Target, a restriction endonuclease from Halorubrum: MSDIRYCYFPRTHAPPDFVDEIVAGFRANEDAISTAEGDNGLKSDDVLDVVRDDLEAIGFEIEEGKANDEKIFRPVLFGENGEADLQYEVDGYHESKRYGLEVEASRAVLGNALYRDIVQAAVMVQVDTLVLVVPNVYRYNSGGRTTESRAYEKSSDVIDTVYASGRIELPFETLLIGY

Starting design, a 70-residue minibinder: GYLTLYIEKKGDEFVLTFKDEDDQEIMEFDMEPGMSLKVVEKIAKTLGVDEVIIDEEAYEAMLAEEEANQ

Predicted starting complex, target first:
Amino acid sequence: MSDIRYCYFPRTHAPPDFVDEIVAGFRANEDAISTAEGDNGLKSDDVLDVVRDDLEAIGFEIEEGKANDEKIFRPVLFGENGEADLQYEVDGYHESKRYGLEVEASRAVLGNALYRDIVQAAVMVQVDTLVLVVPNVYRYNSGGRTTESRAYEKSSDVIDTVYASGRIELPFETLLIGY
Amino acid sequence: GYLTLYIEKKGDEFVLTFKDEDDQEIMEFDMEPGMSLKVVEKIAKTLGVDEVIIDEEAYEAMLAEEEANQ
């Protein structure tokens, strides 16, 4: 059984076939990224680097580094002559499928970072599906002891709550991947 | 139903809180600096927000962002 899990939202929609290709890219790299038996302190950039070749092979453009010309931006507001006035970063983007990609490998996944990712994606142009990637288990030291959090289950609850609220209308569907 | 967005400023960040008609929090999170009133308008329209309530400090910071983007 693979350590790489996924859930698609809203739960009333079947995952599109392309989801299988994305998940396969993560599963091909399971030994390097899995958090099931422990982790190696991988940052978001490290996870992206490990899966880069598999995701680029299916058409994703992936952030190359931290310099502005290495980042992936999606327009939010336009100024004069059709030029973007405000843009937000994403970790990756699939142009023809309109898939945005965000990896949350840090302690921030335990807070409200996923709500921010969702709302930021909602105002980006041409994002029809949001891929959120989180560890299955997040481990951190607190008071000299290792604490574990079920980050995938918590993230699933966050996303499910937004879609189930009946008040918030999201212009995209969401794929949650746990590694 | 009825959806209200509250915005306040904490340090360099904006805190957004979405509440339903029973004043129950649906979600709360912080956004980076650089948020303008036009971004707030786009968030509100996209997500179906019925009312936006903005703290005075947040409003002044958003006005400054609008002027910087002209």

The target site combines helical residues (N112, Y115, R116, V119, Q120, A122, V123), strand residues (V76, L77, L86, Y88) and a loop running from R167 to P171. The binder meets it mainly with its third strand and first helix. All structures and outcomes described here come from computation, and none has been measured in an experiment.

## Design 1: position 3

Mutating L to F at position 3 is predicted to weaken binding greatly. In the parent sequence, initially the starting design, L3 lies in the first strand and rests against target R167 and I168. The variant cannot be placed reliably on the target, which suggests that a rigid aromatic ring fits this spot poorly.

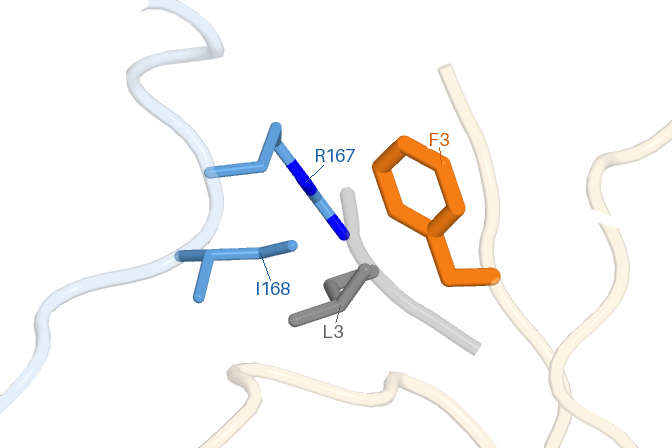
L to F at position 3 beside target R167 and I168, with the old side chain in gray, the new one in orange and target residues in blue. Dashes in these pictures mark polar contacts in a single prediction; some don't hold up in repeat predictions, and the text doesn't count them.

## Design 2: position 39

A large loss of predicted binding follows from V to A at position 39. This helix residue contacts target L77 as valine, whereas alanine only grazes L77, L86 and Y88. Binder M31 gains a contact with target R116, but the smaller side chain at 39 probably leaves a hydrophobic patch underfilled.

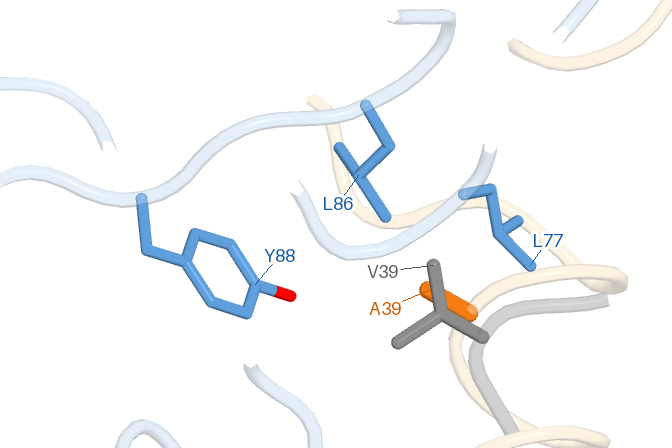
V to A at position 39, with target L77, L86 and Y88.

## Design 3: position 3

The mutation L to W at position 3 is also predicted to weaken binding sharply. No dependable complex emerges with tryptophan replacing the leucine next to target R167 and I168. As with phenylalanine, added hydrophobic bulk appears to be no substitute for leucine's shape.

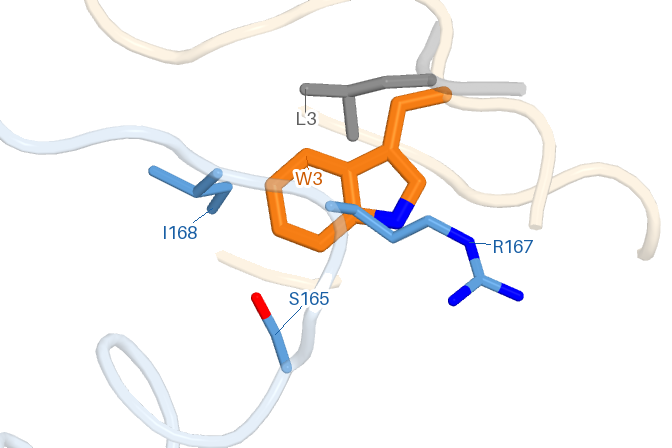
L to W at position 3, laid onto the earlier design's pose, with target S165, R167 and I168.

## Design 4: positions 30 and 39

Together, D to G at position 30 and V to M at position 39 are predicted to weaken binding. Glycine gives up the third strand's salt bridge to target R116, while methionine trades L77 for V76, L86 and Y88. Binder K38 gains a salt bridge to target D85, but hydrogen bonds from binder E28 to target N112 and from binder K42 to the backbone of target V76 and V123 disappear. These lost polar contacts may outweigh the new packing, though neither mutation can be blamed alone.

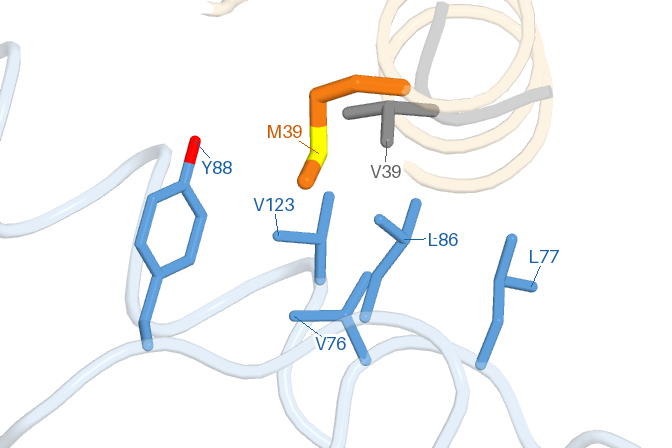
V to M at position 39, with target V76, L77, L86, Y88 and V123.

## Design 5: position 28

Changing E to Q at position 28 is predicted to strengthen binding. Both residues make the same backbone hydrogen bond from the third strand to target N112, so the contacts do not explain the gain. Removing a negative charge may help against a target that is acidic overall. This design becomes the parent sequence.

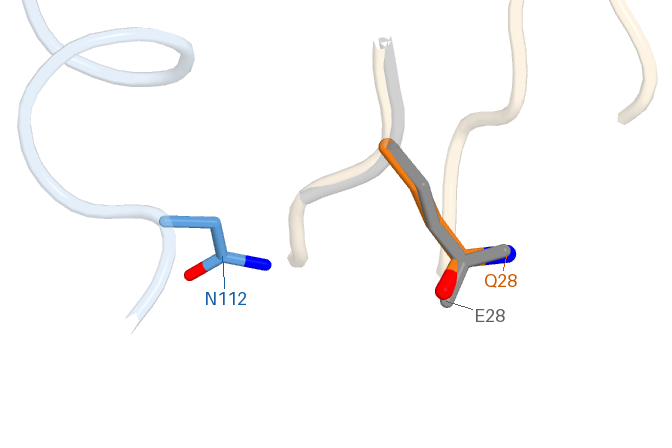
E to Q at position 28, with target N112.

## Design 6: position 20

With D to E at position 20, predicted binding is much weaker. The loop aspartate only brushes target R167, and glutamate is similarly marginal near S165 and R167. However, neighboring binder E21 loses its salt bridge to R167. The longer side chain may disturb the loop arrangement that supports that pair.

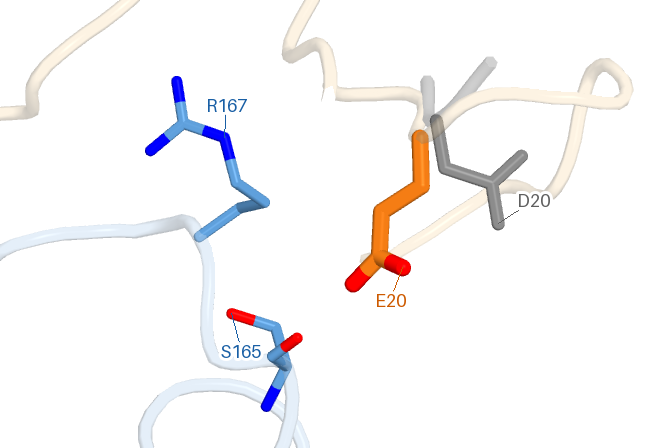
D to E at position 20, with target S165 and R167.

## Design 7: position 31

Replacing M with L at position 31 is predicted to weaken binding substantially. In the parent sequence this third-strand methionine contacts target Q120, and leucine contacts both Q120 and R116. The contacts therefore do not account for the loss. A branched side chain may fit less comfortably than flexible methionine.

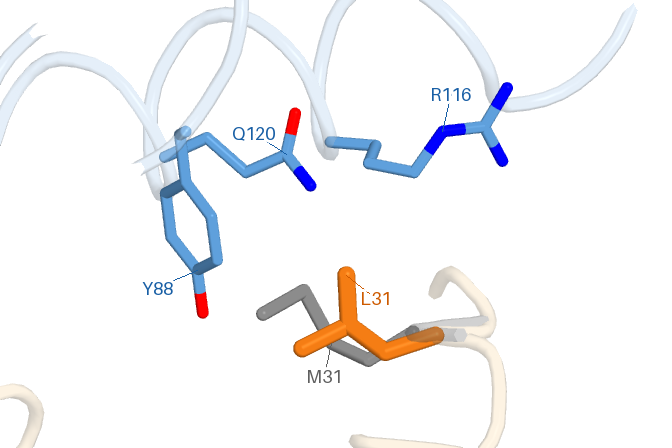
M to L at position 31, with target Y88, R116 and Q120.

## Design 8: position 29

Predicted binding falls steeply with F to D at position 29. The third-strand phenylalanine covers target N112, Y115, R116 and V119, and the aspartate variant has no reliable bound arrangement. A plausible cause is the cost of burying a charge against the nonpolar surfaces of Y115 and V119.

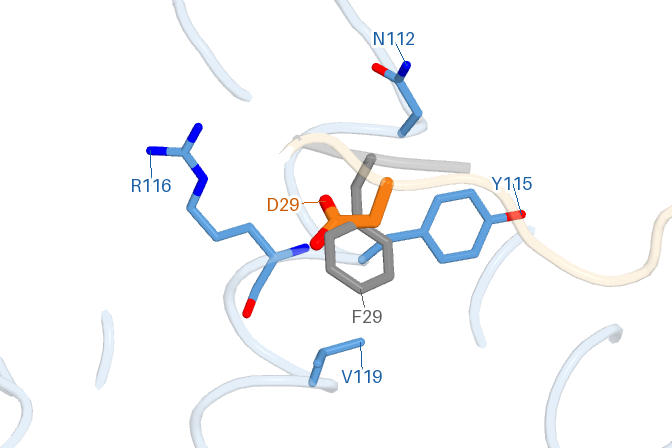
F to D at position 29, with target N112, Y115, R116 and V119.

## Design 9: positions 42 and 46

The combination of K to P at position 42 and T to I at position 46 is predicted to weaken binding severely. In the parent helix, K42 hydrogen-bonds to the backbone of target V76 and V123, while T46 sits against A122 and P171. The variant's placement is uncertain. Proline cannot donate those bonds and tends to break helices, making it a likely contributor, but the effect of isoleucine is not isolated.

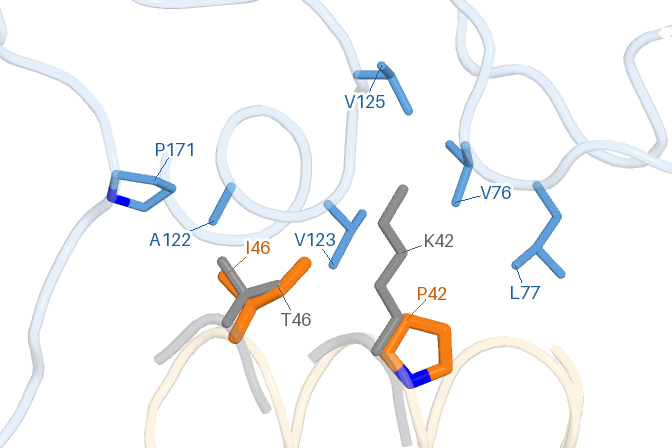
K to P at position 42 and T to I at position 46, with target V76, L77, A122, V123, V125 and P171.

## Design 10: positions 27 and 30

Pairing M to S at position 27 with D to N at position 30 gives far weaker predicted binding. The parent's M27 lies against target Y115, V119 and I168, and its D30 pairs with R116. The variant yields no trustworthy complex. Serine removes hydrophobic surface and asparagine removes a charge, so either or both could be responsible.

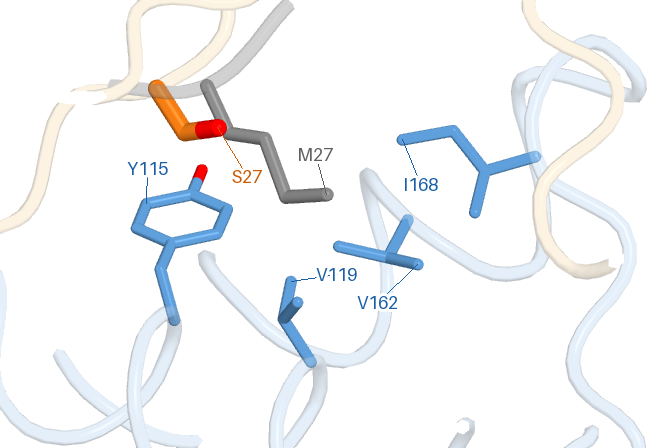
M to S at position 27, with target Y115, V119, V162 and I168.

## Design 11: positions 43 and 46

Introducing I to R at position 43 and T to R at position 46 is predicted to weaken binding drastically. These residues share a helix face, with I43 against target V119 and V123 and T46 against A122 and P171. The variant cannot be positioned with confidence. Two long, charged side chains probably suit this nonpolar surface badly, although their separate effects are unknown.

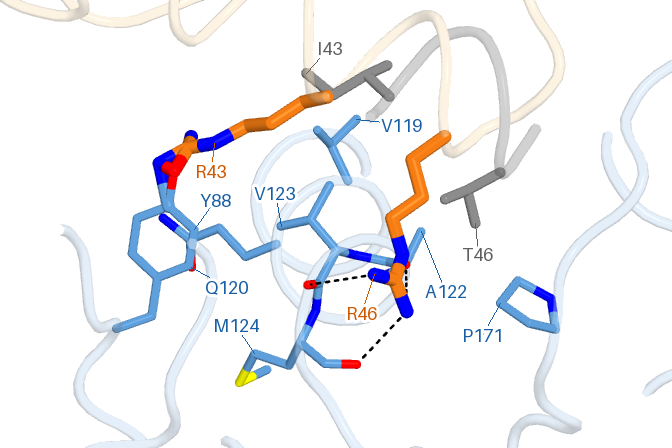
I to R at position 43 and T to R at position 46, with target Y88, V119, Q120, A122, V123, M124 and P171.

## Design 12: position 42

On its own, K to F at position 42 is predicted to weaken binding greatly. Lysine both lies against target V123 and hydrogen-bonds to the backbone of V76 and V123, whereas the phenylalanine variant finds no convincing placement. Like proline, phenylalanine lacks a side-chain donor, which suggests that the lysine amine matters here.

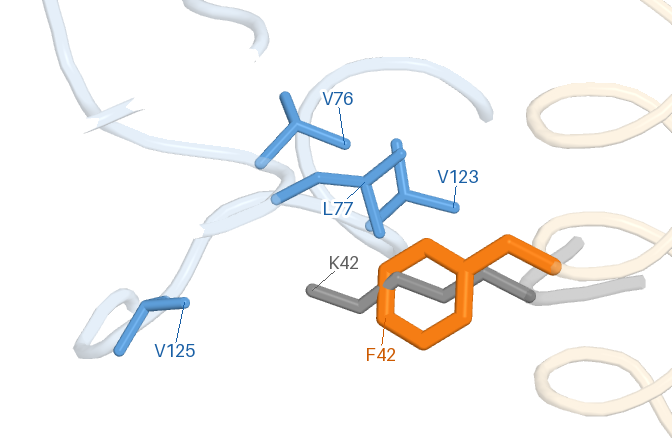
K to F at position 42, with target V76, L77, V123 and V125.

## Design 13: position 3

For L to E at position 3, the prediction is again much weaker binding. Glutamate could in principle pair with target R167, but it removes the hydrophobic partner of I168, and no reliable complex results. Taken with the aromatic variants, this points to a need for a medium-sized aliphatic side chain.

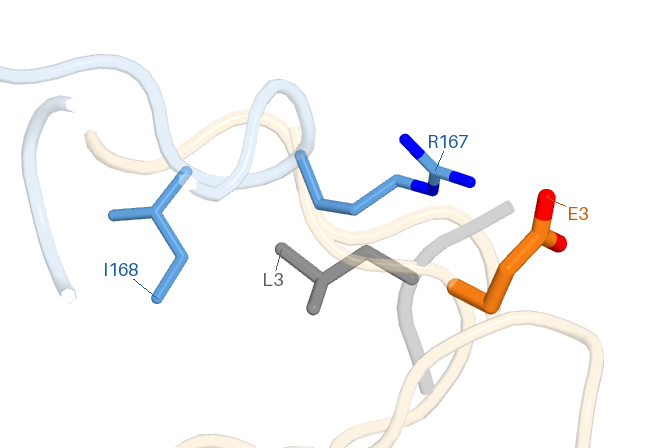
L to E at position 3, laid onto the earlier design's pose, with target R167 and I168.

## Design 14: positions 26 and 29

Combining I to L at position 26 with F to A at position 29 is predicted to strengthen binding. In the third strand, L26 keeps the contacts with target S165, R167 and I168, while A29 retains only Y115. Elsewhere, binder F18 reaches target V119, M27 reaches V162, and D30 hydrogen-bonds to N112. Binder M31 loses target Q120, and L47 loses V119 and I168.

Removing the ring may let the interface settle differently, but neither mutation can be credited alone. The result does suggest that aspartate's charge, more than the missing ring, was the problem in design 8. Both mutations enter the parent sequence.

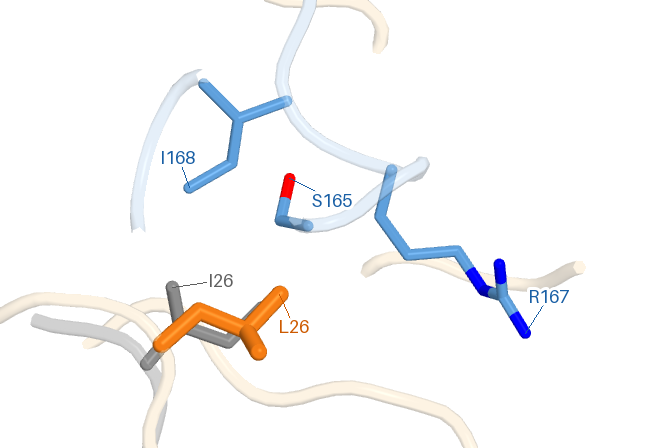
I to L at position 26, with target S165, R167 and I168.

## Design 15: position 39

Stronger binding is predicted for V to L at position 39. In the current parent sequence, valine makes only glancing contact with target L77, L86 and Y88, while leucine sits firmly against L86. Extra reach probably fills the patch, consistent with the loss seen for alanine. Methionine also reached L86, but its result was confounded by a second mutation. L39 is carried forward.

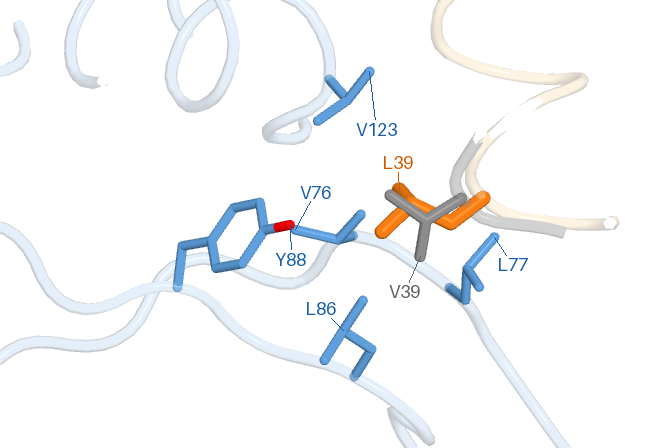
V to L at position 39, with target V76, L77, L86, Y88 and V123.

## Design 16: position 38

Substituting K to R at position 38 leaves predicted binding essentially unchanged. The helix lysine skims target L77, whereas arginine rests on it, hydrogen-bonds to the backbone of F78 and forms a salt bridge with D85. These additions bring no evident benefit, perhaps because polar contacts at the rim compete with water. The parent sequence keeps K38.

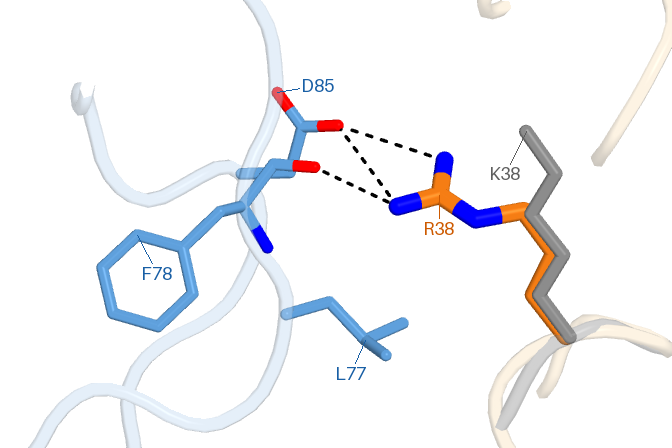
K to R at position 38, with target L77, F78 and D85.

## Design 17: position 47

The mutation L to H at position 47 is predicted to weaken binding markedly. This helix leucine contacts target A122 and makes a backbone-to-backbone hydrogen bond with E169. With histidine, the bound arrangement is unresolved. The backbone could still form that bond, so the polar ring is the likelier difficulty.

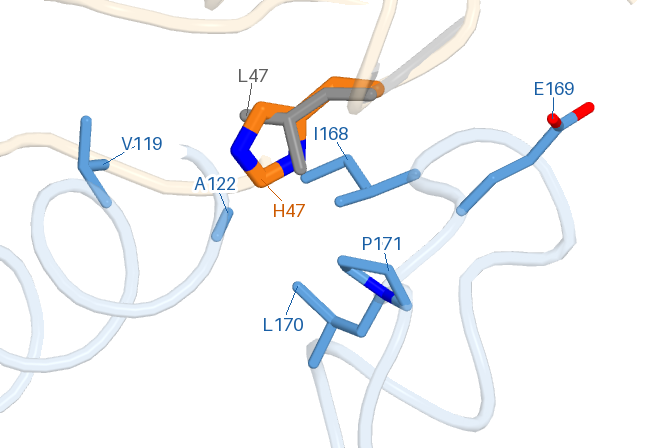
L to H at position 47, laid onto the earlier design's pose, with target V119, A122, I168, E169, L170 and P171.

## Final sequence and target preferences

The best sequence is design 15: GYLTLYIEKKGDEFVLTFKDEDDQELMQADMEPGMSLKLVEKIAKTLGVDEVIIDEEAYEAMLAEEEANQ

It carries L26, Q28, A29 and L39, has a confidently modelled interface, and is predicted to bind far more strongly than the starting design.

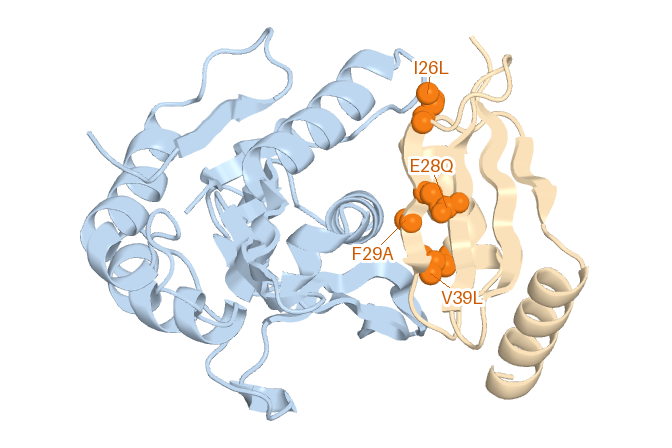
The final complex, with the target in pale blue, the binder in pale orange and side chains that differ from the start as orange spheres.

The predictions favor a largely aliphatic binder surface: L3 and L26 at target R167 and I168, L39 at L86, and L47 at A122. Binder M27 covers target Y115, V162 and I168, F18 and I43 meet V119, and T46 meets A122 and P171, though none of these is tested alone. Methionine is preferred to leucine at 31, neutral glutamine to glutamate at 28, and a small alanine works at 29 alongside L26.

Among polar contacts, the predictions favor keeping binder K42 bonded to the backbone of target V76 and V123, and D20 beside the salt bridge from binder E21 to target R167. In the final model, binder E13 also pairs with target R116, and D30 hydrogen-bonds to N112 and R116. The changes to avoid are aromatic rings at 3, 42 and 47, acidic residues at 3 and 29, shrinking 39, and probably proline or arginine within the helix face formed by 42, 43 and 46.